The nanobody covers a mostly helical face of its target, with leucines, an isoleucine and alanines forming a greasy strip. Polar and charged side chains line that strip, and a tryptophan and an asparagine extend the surface to one side. The target is an immunity protein 35 domain-containing protein from Streptosporangiaceae, and the sequence shown may be only one domain of it. Every structure and every outcome below was computed by a prediction model, and none has been tested in the laboratory.

Target sequence: MNSLMEAAVALQRHQREQRDILALTRLHAALLARGLRAEWRDNNSALLVRGPNPGLPVLVTISYGGSHYCWHDDDHRHPTGDPEGAVRALADFLGR

Starting nanobody sequence: EVQLVESGGGLVQAGGSLRLSCVASGIILEDNNVAWYRQPPGNERDWVATIYLGETFYADSVKGRFTVSRDNAKNTLYLQMNSLEPEDTATYYCWDNFSNIWGQGTLVTVSS

Predicted complex (target, then binder):
Amino acid sequence: MNSLMEAAVALQRHQREQRDILALTRLHAALLARGLRAEWRDNNSALLVRGPNPGLPVLVTISYGGSHYCWHDDDHRHPTGDPEGAVRALADFLGR
Amino acid sequence: EVQLVESGGGLVQAGGSLRLSCVASGIILEDNNVAWYRQPPGNERDWVATIYLGETFYADSVKGRFTVSRDNAKNTLYLQMNSLEPEDTATYYCWDNFSNIWGQGTLVTVSS
Repeated sequence: MNSLMEAAVALQRHQREQRDILALTRLHAALLARGLRAEWRDNNSALLVRGPNPGLPVLVTISYGGSHYCWHDDDHRHPTGDPEGAVRALADFLGR
Repeated sequence: EVQLVESGGGLVQAGGSLRLSCVASGIILEDNNVAWYRQPPGNERDWVATIYLGETFYADSVKGRFTVSRDNAKNTLYLQMNSLEPEDTATYYCWDNFSNIWGQGTLVTVSS
């Protein structure tokens, strides 16, 4: 194992982080457009989402190699290619 | 030391335009997730616009009127604000997601 291997691993981690942050950035904008509140958490690896009603917020992360928004202990998931659909699912969840 | 310094605020009549600047030092903004927020008097800080990896995002209240951009040679984030309304009156802050650093803010006042 050498410094070239360490640099390759670091680059792959950076690229995954950029992809995940971009997916969360798209979700953040879509959430705020629909009147939900969203705050960055966990060194910008998650969004804390709160509905309009009093209740517990939900933490949204990226899982499955970047393919899904996930929340509530990964019991709920939605494709990152569809942030608008994820907002609707989150709004329904938070309305319970 | 990482610093973000906003400028360009002032008093403007409704319908007017302003361009805000946010100059970064101690960090390079080029590929960072950077955003503008604003805090109206007596209210919470609200998200305005974000630029990340060439994509731009806007709050519904400013879409079509505000444009966020970045000049990488000057390490500067811009907010072009057109068709200003009294509701745009606020202290405007820039924020860098990666460093979690806020600027000190620049006051924009829009008179009717």

Residues are numbered sequentially along each chain, not by an antibody scheme. In the starting model, the binder's CDR2 lay over the greasy strip: Y52 packed on the target's I21 and L22 and hydrogen-bonded to the backbone of Q18, L53 packed on Q18 and L22, and F57 packed on T25, R26 and A29. E55 packed on L22 and formed a salt bridge with R26. From the framework, W47 packed on H28, A29 and L32, and D60 on A33. In CDR1, N33 hydrogen-bonded to T25. In CDR3, W95 packed on W40, F98 on I21, and N97 held N44. Each step below changed the parent sequence, meaning the best design so far.

The first step combined N33→K + Y52→D + F57→P + W95→D, spread over all three CDRs of the binder. The combination was predicted to bind far worse, so the parent sequence stayed as it was. The parent's side chains had offered a hydrogen bond to the target's T25 and aromatic packing on I21, L22, T25, R26, A29 and W40. The model found no dependable placement for the variant. Losing three aromatic side chains from a largely greasy surface probably hurt, but the mutations were not separated, so none can be blamed alone.

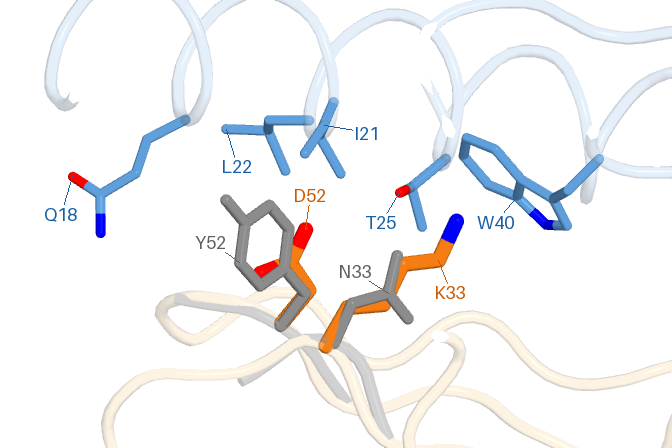
N33→K + Y52→D + F57→P + W95→D laid onto the parent's pose, showing N33→K and Y52→D near the target's Q18, I21, L22, T25 and W40, with old side chains gray, new ones orange and target residues blue. Here and below, any dashes link polar atoms that lie close in one sampled model; some don't hold up in repeat predictions, and the text doesn't count them.

The second step made a single CDR1 mutation in the binder, N33→G. Predicted binding became far worse, and N33 was kept. In the parent, the N33 side chain hydrogen-bonded to the target's T25. Glycine has no side chain to make that bond, which may be why the model could no longer place the binder reliably.

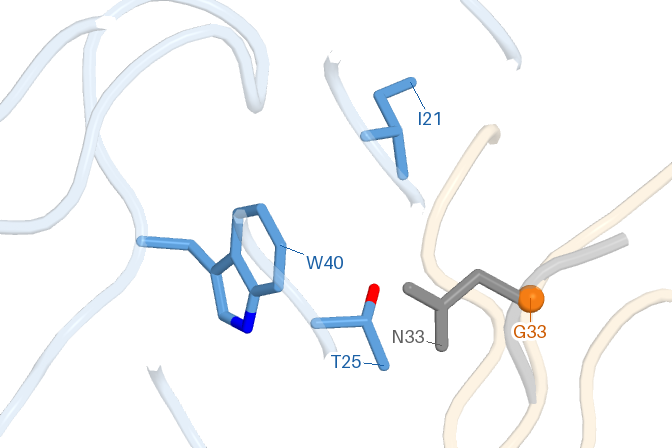
N33→G laid onto the parent's pose, near the target's I21, T25 and W40.

Next came N97→D, in the binder's CDR3. This, too, was predicted to bind far worse and was not carried forward. N97 had packed on the target's N44 and hydrogen-bonded to it through both backbone and side chain. Aspartate is close to asparagine in size but carries a negative charge, which perhaps suited this spot poorly; with no trustworthy pose, the new contacts are unknown.

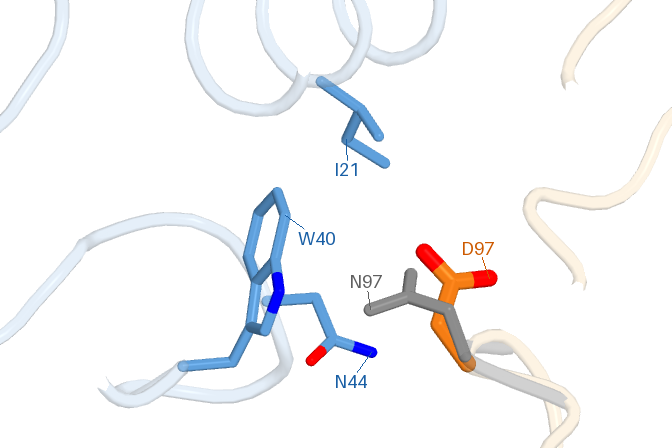
N97→D laid onto the parent's pose, near the target's I21, W40 and N44.

In the fourth step, E55→D shortened an acidic side chain in the binder's CDR2. The variant was predicted to bind worse, so E55 remained. Both residues formed a salt bridge with the target's R26, but only glutamate also packed on L22. The shorter side chain probably kept the charge pairing at the expense of that greasy contact.

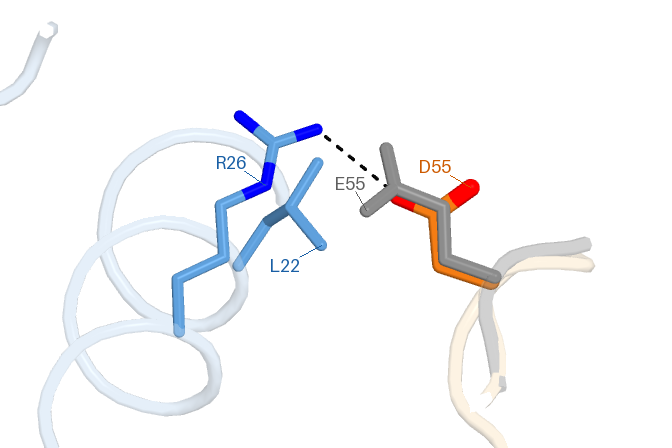
E55→D, near the target's L22 and R26.

L53→F then put an aromatic ring in place of a leucine in the binder's CDR2. The prediction was far worse binding, and the parent sequence kept its leucine. L53 had packed on the target's Q18 and L22, whereas the phenylalanine variant gave no reliable pose. Both side chains are greasy, so the larger size of phenylalanine may have been the difficulty.

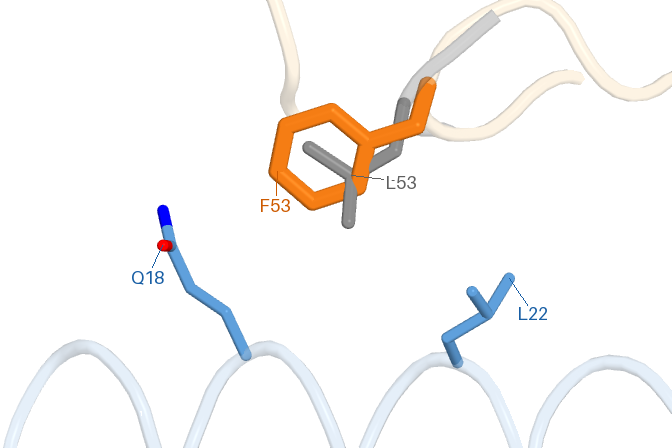
L53→F laid onto the parent's pose, near the target's Q18 and L22.

Step six replaced a CDR3 aromatic with a positive charge: F98→R. The result was predicted to bind better, and R98 entered the parent sequence. The binder's F98 had packed on the target's I21; R98 gave that up and made only a slight contact with H14. These contacts do not explain the gain, though they suggest that the aromatic ring was not essential here.

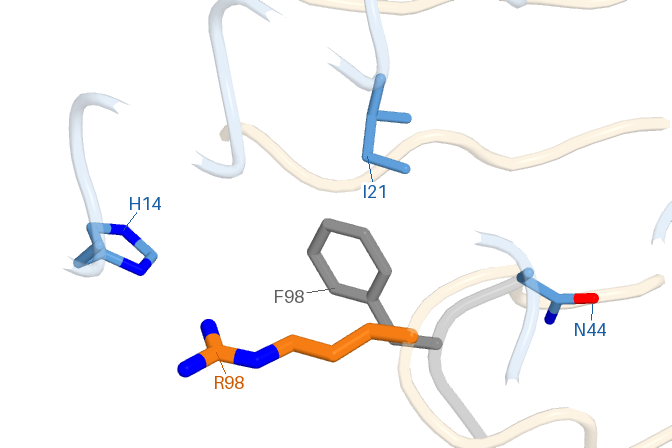
F98→R, near the target's H14, I21 and N44.

With R98 in place, Y52→F removed a single hydroxyl group from the binder's CDR2. Predicted binding improved again, and F52 was carried forward. Y52 had hydrogen-bonded to the backbone of the target's Q18 while packing on Q18, I21 and L22. F52 lost the hydrogen bond but kept all the packing. A plausible reading is that a purely greasy ring suits this surface better than one bearing a polar group.

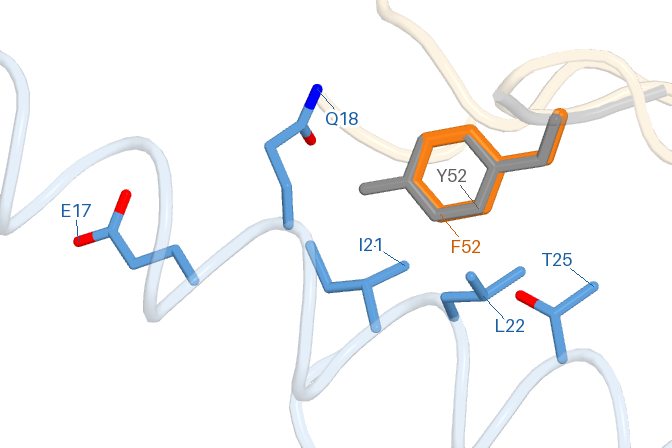
Y52→F, near the target's E17, Q18, I21, L22 and T25.

The eighth step, E55→W, exchanged the binder's acidic CDR2 residue for a large aromatic one. It was predicted to bind worse and was dropped. W55 packed on the target's L22, but the salt bridge between E55 and R26 disappeared, and the neighboring L53 lost its own packing on L22. The added greasy contact apparently did not make up for the lost charge pairing.

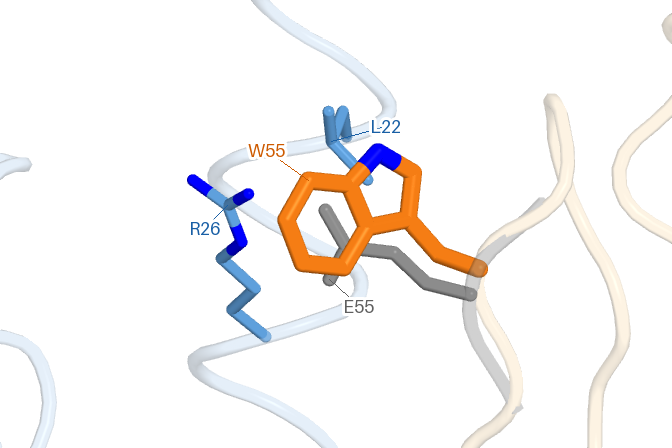
E55→W, near the target's L22 and R26.

I28→K altered a CDR1 position of the binder that made no steady contact with the target. The predicted effect was negligible, and I28 was retained. Lysine made no steady contact either, although the binder's D31 gained a hydrogen bond to the target's H14. The near-neutral result fits a side chain lying away from the interface.

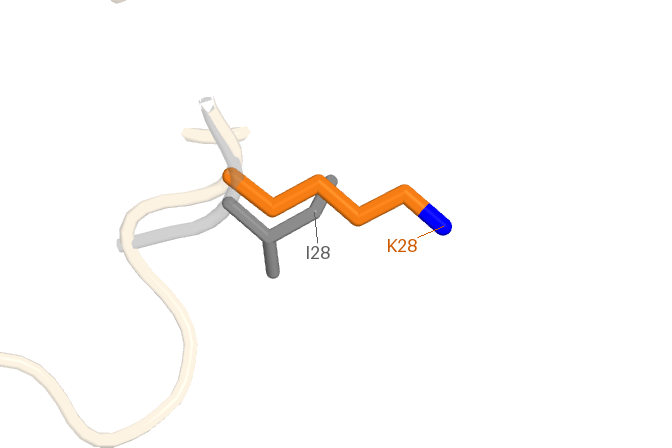
I28→K, with no target residue close enough to be drawn.

In step ten, N100→R introduced a long, positively charged side chain into the binder's CDR3. Binding was predicted to be far worse, and N100 stayed. N100 had only grazed the target's N44; R100 grazed N43 and N44. The binder's N97 gained a side-chain hydrogen bond to N44, while W95 lost its packing there. These small changes do not account for so large a drop, though arginine's bulk or charge may have been unwelcome.

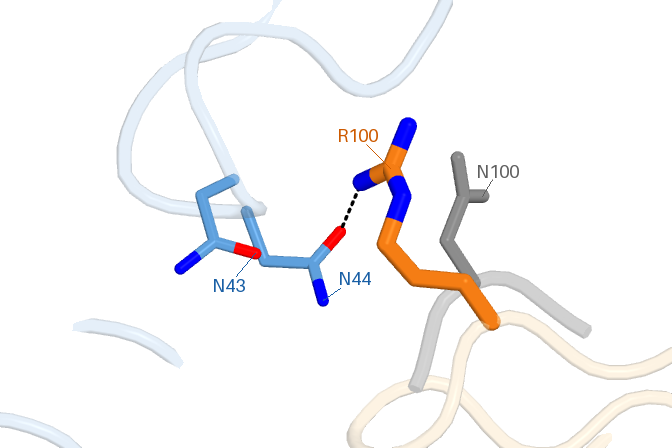
N100→R, near the target's N43 and N44.

F52→V tried a smaller greasy side chain at the CDR2 position where phenylalanine had been adopted. The variant was predicted to bind far worse, leaving F52 in the parent sequence. F52 packed on the target's Q18, I21 and L22; V52 kept L22, lost the other two and touched T25. The binder's N33 newly packed on I21, and T50 on T25. Valine was probably too small to cover the same surface.

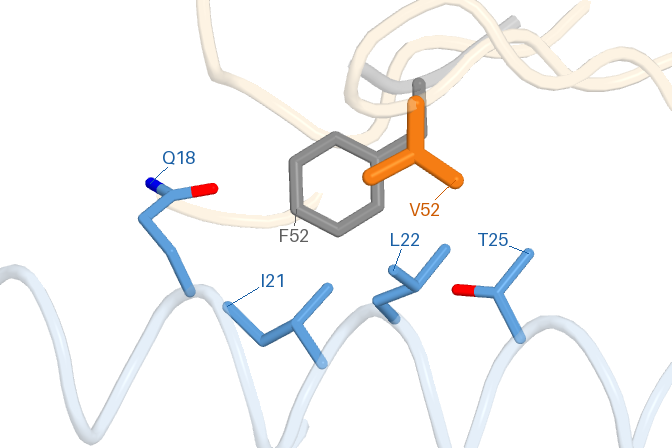
F52→V, near the target's Q18, I21, L22 and T25.

Step twelve returned to CDR3 with N97→L, a greasy replacement for a polar binder residue. It came out about level with the parent sequence, and N97 was kept. N97 had packed on the target's N44 with a backbone hydrogen bond. L97 lost that bond but packed on both W40 and N44, while the binder's W95 lost its packing on N44. The new greasy contact may roughly have offset the losses.

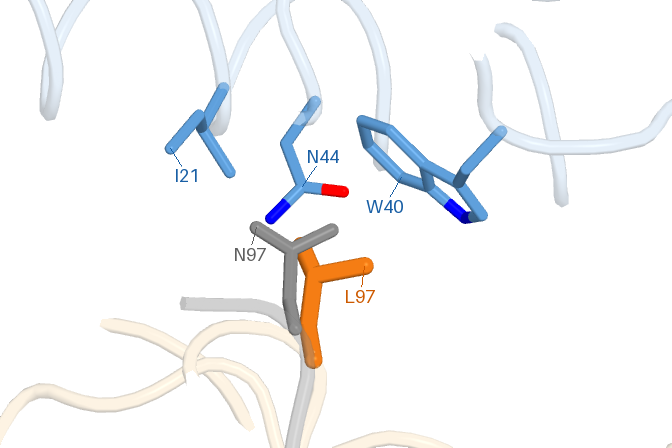
N97→L, near the target's I21, W40 and N44.

At the same binder position, N97→Y offered a large aromatic side chain with a hydroxyl group. The model predicted worse binding, and the mutation was not kept. Yet Y97 packed on the target's I21, W40 and N44, retained the backbone hydrogen bond to N44, and added one from its side chain to N44's backbone. The contacts alone would suggest a gain, so they leave this result unexplained.

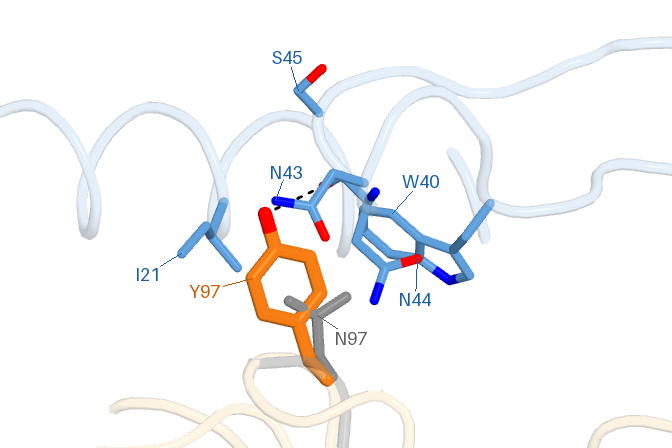
N97→Y, near the target's I21, W40, N43, N44 and S45.

Step fourteen joined L29→F + N33→S + V34→L in CDR1 with N97→H in CDR3. Together they were predicted to bind better than the parent sequence, and all four were carried forward. Positions 29 and 34 made no steady target contact before or after. S33 lost the hydrogen bond from N33 to the target's T25. H97 packed on I21, W40 and N44, kept the backbone hydrogen bond to N44, and added a side-chain bond to N44's backbone.

Elsewhere in the binder, D31 gained a hydrogen bond to H14, and E55 and F57 gained packing on L22, while L53 lost its own. H97's broader contacts may have helped, but Y97 had made the same ones and fared worse. The gain therefore belongs to the group, not to any one mutation.

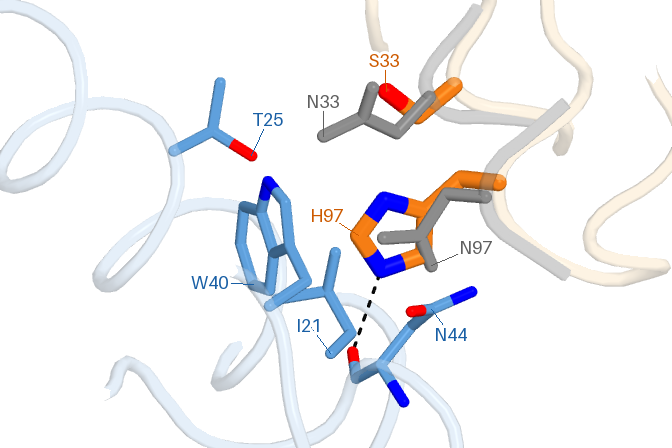
L29→F + N33→S + V34→L + N97→H, showing N97→H and N33→S near the target's I21, T25, W40 and N44.

The next step rebuilt much of the binder's CDR2 with T50→A + F52→Y + E55→Y + F57→W. It was predicted to bind far worse, and the parent sequence was unchanged. F52 and F57 had been packing along the greasy strip, E55 had packed on the target's L22 and paired with R26, and T50 had only brushed T25. No dependable pose emerged. Losing E55's negative charge may have contributed, but the four effects cannot be separated.

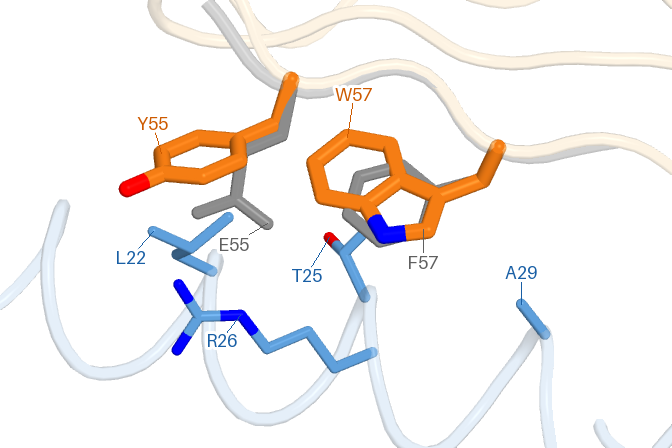
T50→A + F52→Y + E55→Y + F57→W laid onto the parent's pose, showing F57→W and E55→Y near the target's L22, T25, R26 and A29.

Step sixteen combined F52→W + E55→I in CDR2 with R98→T + N100→L in CDR3. Again the prediction was far worse binding, and none of the mutations was adopted. In the parent, the binder's R98 hydrogen-bonded to the target's H14 and N100 to N44, alongside F52's packing and E55's salt bridge with R26. The variant had no reliable pose. Replacing charged and polar partners with uncharged or greasy side chains may have cost those bonds, though no single mutation can be held responsible.

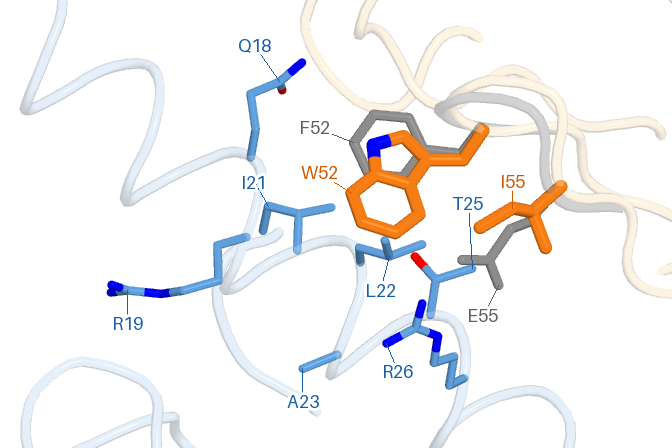
F52→W + E55→I + R98→T + N100→L laid onto the parent's pose, showing F52→W and E55→I near the target's Q18, R19, I21, L22, A23, T25 and R26.

F52→R then placed a positive charge at the binder's central CDR2 position. Predicted binding was far worse, and F52 remained. Its ring had packed on the target's Q18, I21 and L22, while the arginine variant could not be placed with confidence. A charged side chain is probably a poor substitute for a greasy ring against I21 and L22.

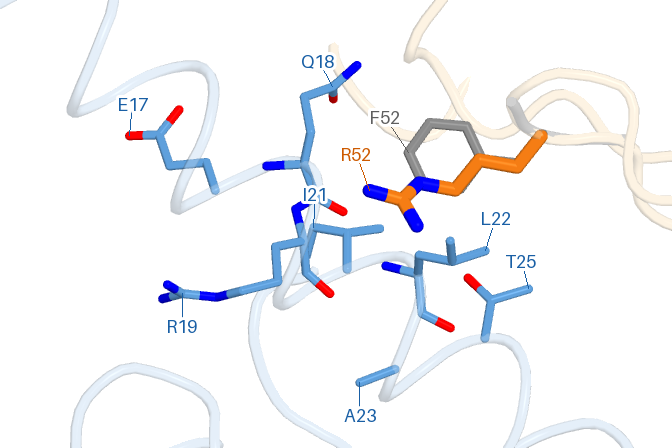
F52→R laid onto the parent's pose, near the target's E17, Q18, R19, I21, L22, A23 and T25.

That was the last step. The overall best design was the one from step fourteen, carrying F98→R, Y52→F, L29→F, N33→S, V34→L and N97→H. It was predicted to bind far better than the starting nanobody.

Final nanobody sequence: EVQLVESGGGLVQAGGSLRLSCVASGIIFEDNSLAWYRQPPGNERDWVATIFLGETFYADSVKGRFTVSRDNAKNTLYLQMNSLEPEDTATYYCWDHRSNIWGQGTLVTVSS

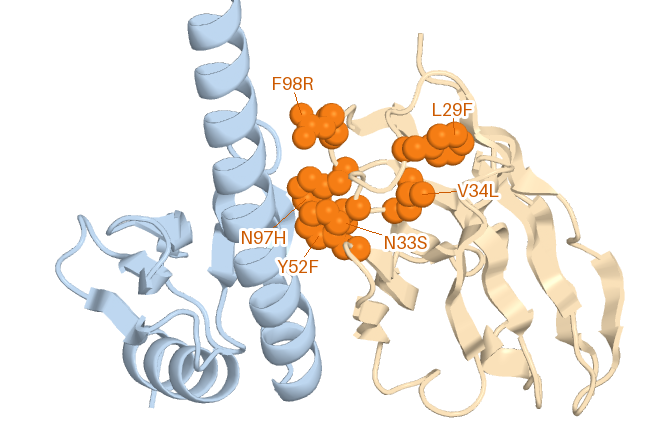
The whole final complex, with the target pale blue, the binder pale orange, and the side chains that differ from the start shown as orange spheres.

What the predictions favor, above all, is a greasy aromatic at binder position 52, set against the target's Q18, I21 and L22. Phenylalanine did better than tyrosine, while valine and arginine did much worse. Tryptophan there was tried only within a failed group, so it remains unjudged. Position 55 favors glutamate, which can both pair with the target's R26 and pack on L22; aspartate and tryptophan each kept only one of those contacts. At position 53, leucine was preferred to phenylalanine.

In CDR3, arginine at 98 was favored over phenylalanine and later hydrogen-bonded to the target's H14. Asparagine at 100 was much preferred to arginine. Position 97 is subtler: aspartate is best avoided, leucine matched asparagine, tyrosine was worse, and histidine succeeded only in company. At position 33, glycine failed alone, whereas serine was tolerated within a successful group, so the hydrogen bond to T25 does not look indispensable in every background.

Binder residues W47, F57 and W95 supply further aromatic packing in the final model, on the target's helical face and W40. They are sensible to keep, but W47 was never varied, and the other two changed only in groups. Overall, the predictions favor a greasy center with well-placed charged and polar partners around it, and they warn against putting charge at that center or counting contacts as proof of improvement.